# A Nanobody on the AIG2-like Domain Protein of *Paenibacillus* sp. YN15

What should a binder do with a lysine that stands in a strand among alanine, valine, proline and cysteine? That long, positively charged side chain is the most distinctive feature of this site on the target, the gamma-glutamylcyclotransferase AIG2-like domain-containing protein from *Paenibacillus* sp. YN15. Small, greasy strand residues surround it, and loops rich in glycine run alongside.

Target sequence: MHHSPSRAYTMIRAEVCTDSYSAAGGIMGYYYLFSYGTFIDREVQHILFGRNVTVGAAVLPGYSRFAAEDGYYYVLPAPGCCVKGELLCLSADDLVVADLWEDVPKYVRALKTVLRENGTAVTAYVYCRSNPQARKPAPPGTLAAIPRSRVIAAAKELAAELSPGDRR

Starting nanobody sequence: EVQLVESGGGLVQAGGSLRLSCAASGFGVGTIGRTWYRQAPGKEREWVAAIFTEDLTFYADSVKGRFTISRDNSKNTVYLQMNSLKPEDTAVYYCNVFDGDENGEIEEYWGQGTQVTVSS

The predicted pose of the binder on its target:
Amino acid sequence: MHHSPSRAYTMIRAEVCTDSYSAAGGIMGYYYLFSYGTFIDREVQHILFGRNVTVGAAVLPGYSRFAAEDGYYYVLPAPGCCVKGELLCLSADDLVVADLWEDVPKYVRALKTVLRENGTAVTAYVYCRSNPQARKPAPPGTLAAIPRSRVIAAAKELAAELSPGDRR
Amino acid sequence: EVQLVESGGGLVQAGGSLRLSCAASGFGVGTIGRTWYRQAPGKEREWVAAIFTEDLTFYADSVKGRFTISRDNSKNTVYLQMNSLKPEDTAVYYCNVFDGDENGEIEEYWGQGTQVTVSS
Repeated sequence: MHHSPSRAYTMIRAEVCTDSYSAAGGIMGYYYLFSYGTFIDREVQHILFGRNVTVGAAVLPGYSRFAAEDGYYYVLPAPGCCVKGELLCLSADDLVVADLWEDVPKYVRALKTVLRENGTAVTAYVYCRSNPQARKPAPPGTLAAIPRSRVIAAAKELAAELSPGDRR
Repeated sequence: EVQLVESGGGLVQAGGSLRLSCAASGFGVGTIGRTWYRQAPGKEREWVAAIFTEDLTFYADSVKGRFTISRDNSKNTVYLQMNSLKPEDTAVYYCNVFDGDENGEIEEYWGQGTQVTVSS
């Protein structure tokens, strides 16, 4: 018989992506990442990962989103709040690129429970800033506090470093 | 101690409207999120709509444009306004709430359900 449905089950383990969009039926080595910032941008995704990796809208409960002095966003615990974002499905190789973009260890991946738009729970990686600074709220509907053209240029610069001709 | 009570269901003719309510006690309405699910006889439970903090709303494709989820924090109540009802909308409607803490634990509470019957 079923367990009581009154308790959400939280598992501190990475989930393998099972969405058909991302990995042709959930092939091993694909993982969920919840993004609240620049990875949501479709052009950034294409530049860094070579494809659209978004699988759906999601929220990170119990957090709020803030702007750092460098114009990138980060999250901190905030009971009663949530952060709007998107779930991405990334391979292990994509996660290496994501770590470089997030300038690890300035941001580090941590596993958090996120909620899909229908309320179902998913364990996903979330990049959290290691040394948070001023708590300036991030304006809703924006992906960074620096111009989009600069984000795109930075993504292109990183991509060029990753494929110096021998990666083809 | 956390209780959810749905109300507002009933019998309605196709094309009609109903407004469901989900009154909560034991916690605040805007803590994390509130959802509506429905289950027709012999079918799996189906998500309908969600409202999260800051009035962030989502809808299943089958109800977009016809249903509206909203909340009244002063009454600790979430509503589902259902317009242009179809016989396919016949189901028991359940509300649910997600309550999370800073440790990432999610607790989920469900109501008892309210019957909606749409006749042709």

The lysine is Lys84 of the target. Both chains are numbered sequentially as shown, so the nanobody's numbers follow no antibody scheme. In the starting model, the binder's second loop, CDR2, lies over this strand region, with Leu56 against Lys84 and Phe58 against Ala57 and Glu117 of the target. The third loop, CDR3, reaches toward target residues Thr113, Leu115 and Gly119.

Every structure and every verdict here is computed: the verdicts express how good an interface is predicted to be, and no experiment stands behind them. Each trial is compared with the parent sequence, the best design so far.

## F58G, G104N and Y109R

What happens when three positions change at once? In CDR2, F58G removes a whole aromatic side chain, one that rests on the target's Ala57 and Glu117. In CDR3, G104N adds a polar side chain where the glycine only grazes Thr113, and Y109R puts a positive charge where the tyrosine lightly meets Ser6.

The triple variant is a far poorer predicted binder, and the parent sequence stays as it is. The model no longer settles on a placement for the nanobody, so there are no new contacts to read. Losing the large Phe58 surface may well contribute, but the three changes come together and the blame cannot be divided.

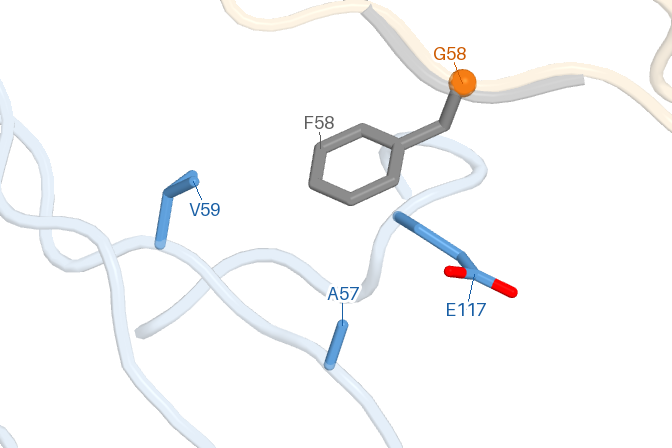
Close-up of F58G, with the variant laid onto the earlier design's pose: the old side chain is gray, the new one orange, and target residues Ala57, Val59 and Glu117 are blue. The close-ups each come from a single predicted structure, whose polar contacts are dashed; the text goes by what most predictions agree on, which may be fewer bonds.

## L56I

Can moving a single methyl group matter? Leu56, in CDR2, lies against the target's Lys84. L56I keeps the same atoms and the same greasy character, but places the branch closer to the backbone.

This change is predicted to strengthen binding by a large margin, and Ile56 enters the parent sequence. It still covers Lys84 and now also meets Val59 and Cys82. As size and polarity hardly differ, the likely reason is shape: the isoleucine seems to fit better among these neighbors.

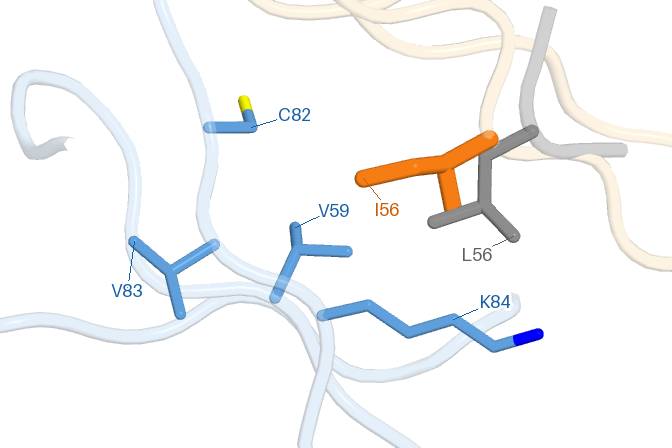
Close-up of L56I, with target residues Val59, Cys82, Val83 and Lys84.

## F58M

Is it enough for residue 58 to be large and greasy? In the current parent, Phe58 covers target residues Ala57, Val59, Lys84 and Glu117. F58M keeps a long hydrophobic side chain but gives up the flat aromatic ring.

The change is predicted to be very harmful, and phenylalanine stays. No dependable pose emerges, so the model offers no replacement contacts. Methionine is hydrophobic too, which suggests that the aromatic ring itself counts here.

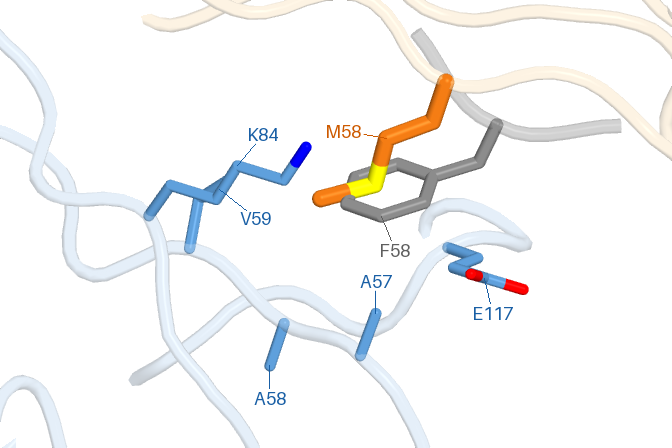
Close-up of F58M, with target residues Ala57, Ala58, Val59, Lys84 and Glu117.

## F58N

Could a polar side chain serve at the same position? F58N replaces the ring that spans Ala57, Val59, Lys84 and Glu117 with a short amide, which is able to form hydrogen bonds.

Asparagine makes a poorer predicted binder, though the loss is not as severe as with methionine. The parent sequence is kept. The nanobody takes up a different pose, in which the Asn58 side chain hydrogen-bonds to the backbone of Glu117 and touches Glu117 and Asn118. The probable cost is the broad aromatic contact, which one hydrogen bond does not appear to repay.

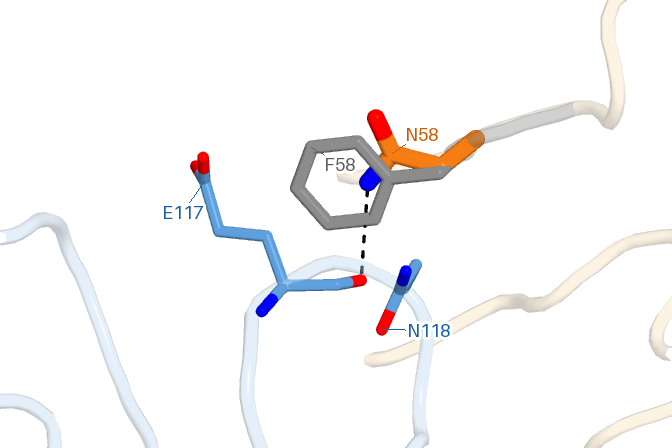
Close-up of F58N, with the old binder laid onto the new pose and target residues Glu117 and Asn118 drawn.

## I32W

Does a bigger side chain in CDR1 find more to hold? Ile32 rests on the target's Pro61. I32W offers a much larger aromatic surface.

The predicted binding is about the same, so Ile32 remains in the parent sequence. Trp32 has no lasting contact with the target, and even the touch on Pro61 is gone. That the verdict barely moves suggests this contact contributes little in this pose.

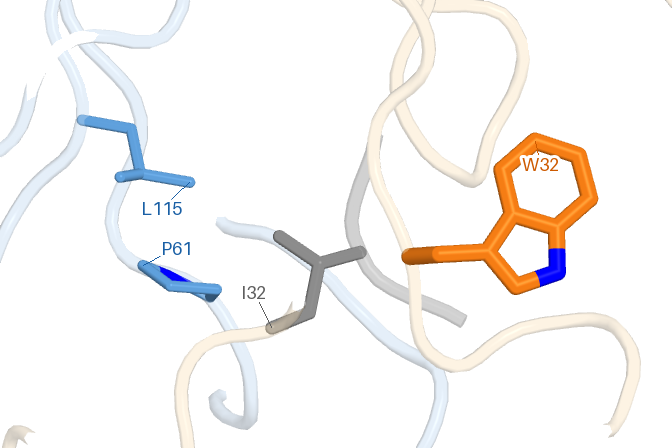
Close-up of I32W, with target residues Pro61 and Leu115.

## I56S

How much does the interface depend on Ile56 being greasy? It covers Val59, Cys82 and Lys84 of the target. I56S leaves a small, polar side chain in its place.

Serine is predicted to weaken binding greatly, and the change is dropped. Ser56 only grazes Lys84, and the pose shifts. The side chain of Thr31 gains a hydrogen bond to the backbone of Gly80, Ile32 moves onto Gly80, and Trp47 gains a hydrogen bond to the backbone of Asn118. In exchange, Tyr37 loses its own bond to Asn118, while Thr53 loses its bond to Cys82 and its packing on Gly80. The likeliest cause is the lost hydrophobic surface at 56, which the new bonds do not offset.

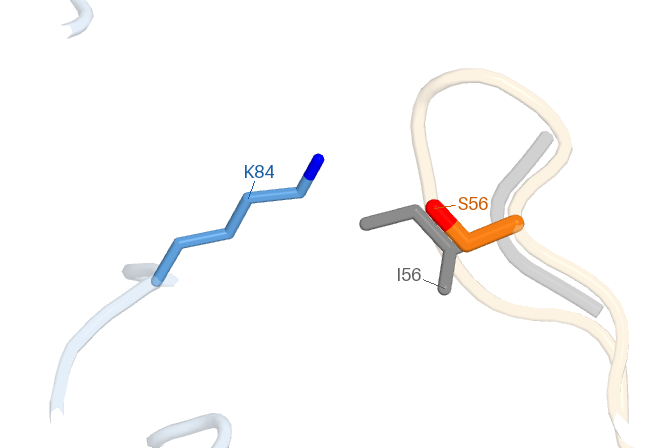
Close-up of I56S, with the old binder laid onto the new pose and target residue Lys84 drawn.

## F98Y

What does one added hydroxyl do in CDR3? Phe98 sits against the target's Gly119. F98Y keeps the ring and makes its tip polar.

The change is predicted to be harmless but no gain, so Phe98 stays. Tyr98 rests on Gly119 just as the phenylalanine does. With the ring contact unchanged, the hydroxyl probably adds nothing of note.

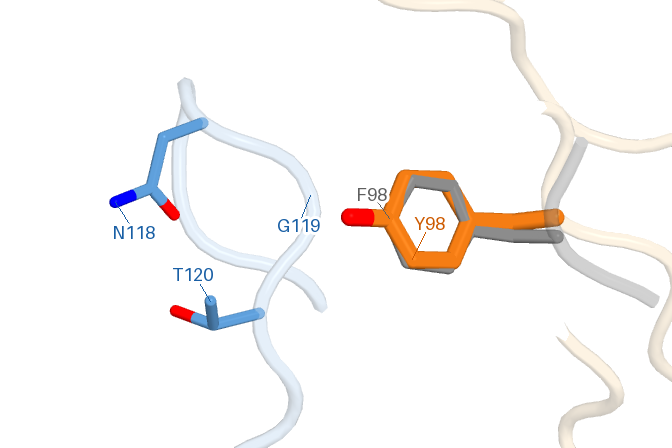
Close-up of F98Y, with target residues Asn118, Gly119 and Thr120.

## T53V

Are the hydrogen bonds at position 53 essential? The Thr53 side chain, in CDR2, bonds to the backbone of Gly80 and Cys82 and packs against Gly80 and Cys81. T53V has nearly the same size but cannot make those bonds.

Predicted binding hardly changes, and threonine is retained. The pose shifts, and Val53 lies against Cys81 and Cys82. Perhaps the greasy contact makes up for the lost bonds.

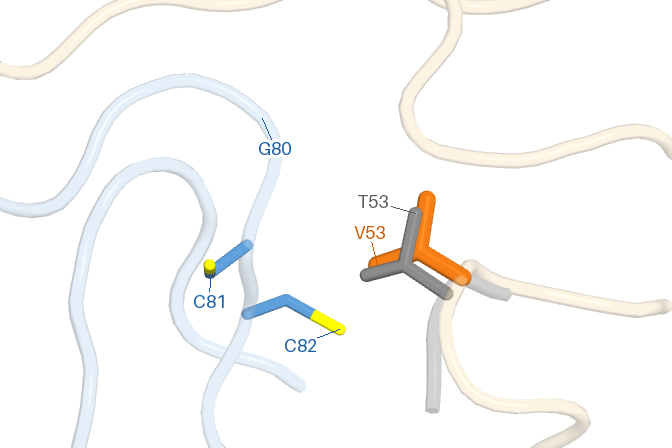
Close-up of T53V, with target residues Gly80, Cys81 and Cys82.

## I56W

If a greasy side chain suits position 56, would a much larger one suit it more? I56W swaps the compact isoleucine on Val59, Cys82 and Lys84 for the bulkiest natural side chain.

Tryptophan is a far poorer predicted binder, and Ile56 stays in the parent sequence. The model finds no pose it can stand behind. Tryptophan is probably too bulky for a spot that isoleucine fills well.

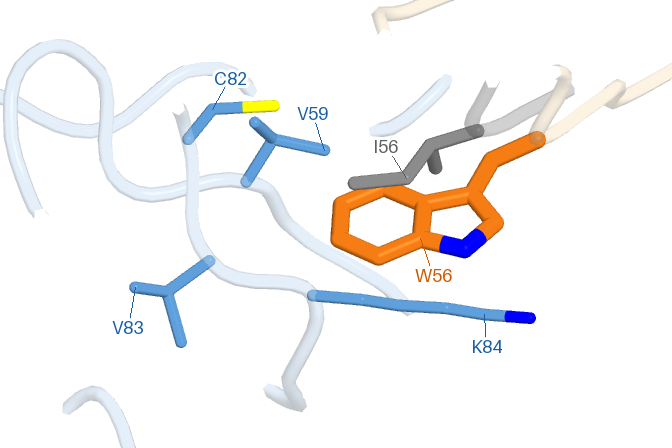
Close-up of I56W, with target residues Val59, Cys82, Val83 and Lys84.

## F98V

What if the residue facing Gly119 shrinks? F98V trades the aromatic ring of Phe98 for a small, branched, still hydrophobic side chain.

The change is predicted to improve binding, and Val98 joins the parent sequence. The pose shifts, and Val98 now meets Leu115 instead of Gly119. Elsewhere, Ile32 reaches Gly80 and Glu102 touches Gly62 and Tyr63, while Thr53 gives up its packing on Gly80. The smaller side chain may simply let the loop settle differently.

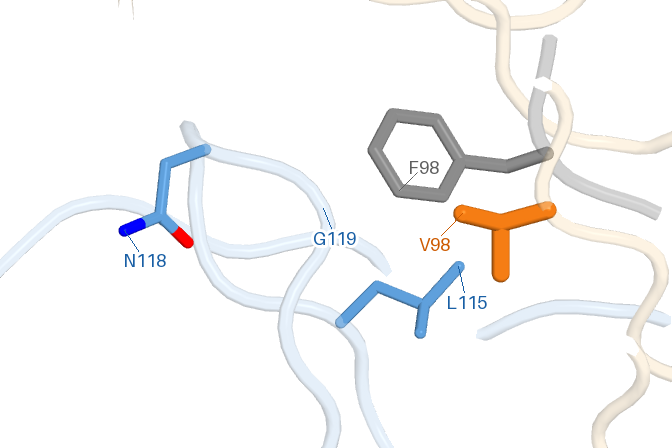
Close-up of F98V, with target residues Leu115, Asn118 and Gly119.

## V98L

Would a slightly longer side chain at 98 do more? Val98 lies on the target's Leu115, and V98L extends it while keeping it hydrophobic.

The two are predicted to bind about equally well, so valine stays. In another shifted pose, Leu98 returns to Gly119, Ile56 packs on Cys82 and Ile106 on Leu115. The contacts of Ile32 with Gly80 and of Glu102 with Gly62 and Tyr63 disappear. These gains and losses may roughly cancel.

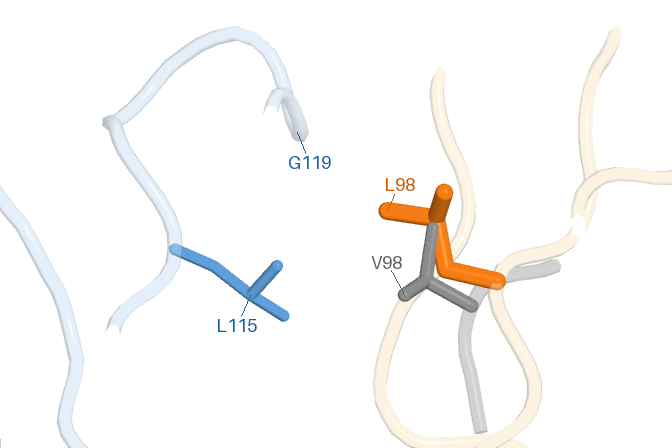
Close-up of V98L, with target residues Leu115 and Gly119.

## F52K, E54G and I106L

What if the middle of CDR2 changes along with CDR3? Phe52 packs on the target's Val59 and Leu115, and F52K gives that place a positive charge. E54G removes a side chain that lightly meets Cys81 and Cys82. I106L reshapes a hydrophobic residue resting on Thr113.

Together these changes are predicted to impair binding severely, and none is kept. No trustworthy pose results. A charged lysine facing valine and leucine is a plausible culprit, but this trial cannot separate it from the other two changes.

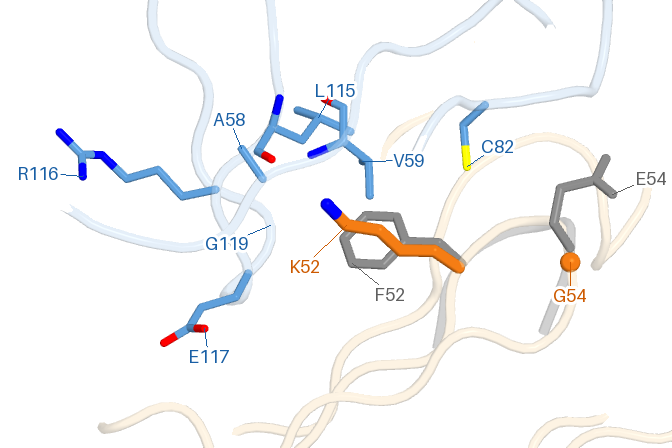
Close-up of F52K and E54G, with the variant laid onto the earlier design's pose and target residues Ala58, Val59, Cys82, Leu115, Arg116, Glu117 and Gly119 drawn.

## Y109G

Does a large side chain matter where it holds nothing? Tyr109, late in CDR3, has no lasting contact with the target in the parent sequence. Y109G removes it entirely.

Predicted binding stays about level, and the tyrosine remains. Gly109 touches nothing either, although the Thr53 side chain picks up a hydrogen bond to the backbone of Gly80. A side chain without a contact probably has little to lose.

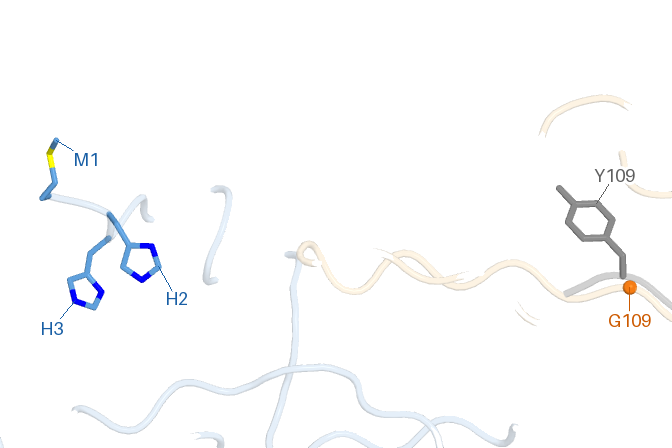
Close-up of Y109G, with target residues Met1, His2 and His3.

## T53N, D101S and E108Y

Can three polar positions change together to effect? The Thr53 side chain hydrogen-bonds to the backbone of Cys82, and T53N substitutes an amide. In CDR3, D101S removes a negative charge that barely reaches Pro61 and Gly62, and E108Y replaces a charged side chain lacking a steady contact with a large aromatic one.

The combination is a better predicted binder, and all three changes enter the parent sequence. The pose shifts. The Asn53 side chain bonds to the backbone of Gly80 and packs on Gly80, Cys81 and Cys82. Tyr108 packs on Gly119, and its side chain bonds to the backbone of Gly119 and Ala121. Ser101 holds nothing steadily. Ile32 moves from Gly80 to Leu115, Phe52 adds Gly119, Glu54 packs on Cys81, and Glu102 leaves Gly62 and Tyr63. The new contacts of Tyr108 and Asn53 are the likely source of the gain, but their shares remain unknown.

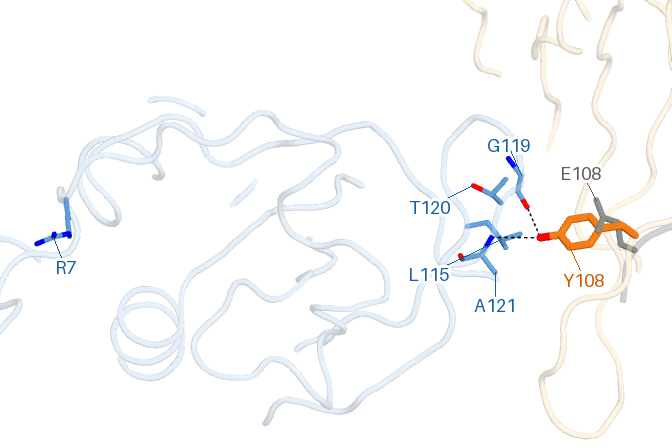
Close-up of E108Y, with target residues Arg7, Leu115, Gly119, Thr120 and Ala121.

## E54V, F58V and V98H

What do a lost charge, a lost ring and an added ring do in company? E54V makes greasy a residue that packs on Cys81 and Cys82. F58V shrinks the aromatic that covers Ala57, Val59, Lys84 and Glu117. V98H puts a polar ring where valine lightly touches Leu115 and Gly119.

This variant is predicted to bind far more weakly, and the parent sequence stands. Again the model gives no reliable placement. The smaller, non-aromatic residue at 58 fits the earlier pattern there, yet the other two changes may share the blame.

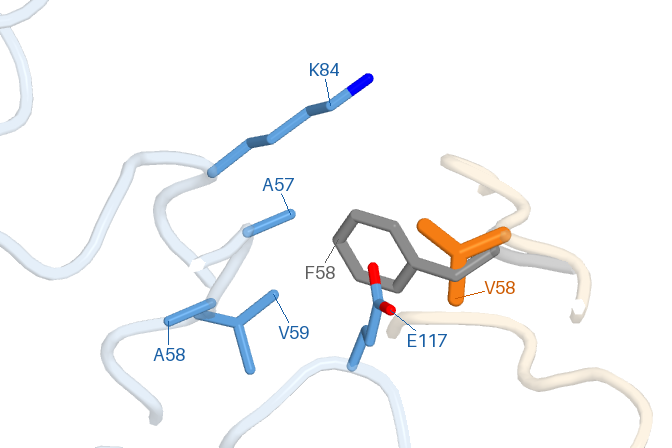
Close-up of F58V, with the variant laid onto the earlier design's pose and target residues Ala57, Ala58, Val59, Lys84 and Glu117 drawn.

## The Resulting Design

Which sequence comes out best? It is the parent sequence carrying L56I, F98V, T53N, D101S and E108Y, and it is a far better predicted binder than the starting nanobody.

Final nanobody sequence: EVQLVESGGGLVQAGGSLRLSCAASGFGVGTIGRTWYRQAPGKEREWVAAIFNEDITFYADSVKGRFTISRDNSKNTVYLQMNSLKPEDTAVYYCNVVDGSENGEIEYYWGQGTQVTVSS

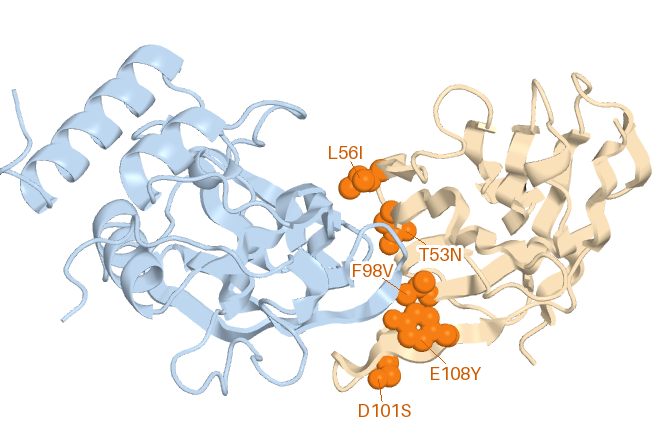
The whole final complex, with the target in pale blue, the binder in pale orange, and the side chains that differ from the start as orange spheres.

## What This Target Wants from a Binder

So what does the surface around Lys84 ask for? Over Ala57, Val59, Lys84 and Glu117, the predictions favor an aromatic residue at binder position 58: methionine and asparagine each fare worse alone, and glycine and valine appear only in failed combinations. Beside it, position 56 favors a compact, branched, hydrophobic side chain. Isoleucine is preferred to leucine, while serine and tryptophan are both strongly disfavored.

Along the loop from Gly80 to Cys82, position 53 seems adaptable. Threonine and valine are predicted to be equivalent, and asparagine belongs to a helpful trio without proof of its own share. Near Leu115 and Gly119, position 98 favors a modest hydrophobic residue, with valine ahead of phenylalanine and level with leucine. Tyrosine at 108 looks promising for its contacts with Gly119 and Ala121, though it too is untested alone.

Phe52 has a hydrophobic place against Val59 and Leu115, and putting a charge there is a risk, seen only in combination. Positions 32 and 109 tolerate the single changes tried, so they offer little leverage. Above all, the predictions favor keeping the greasy core at 56 and 58 intact, and avoiding polar or ill-sized replacements there.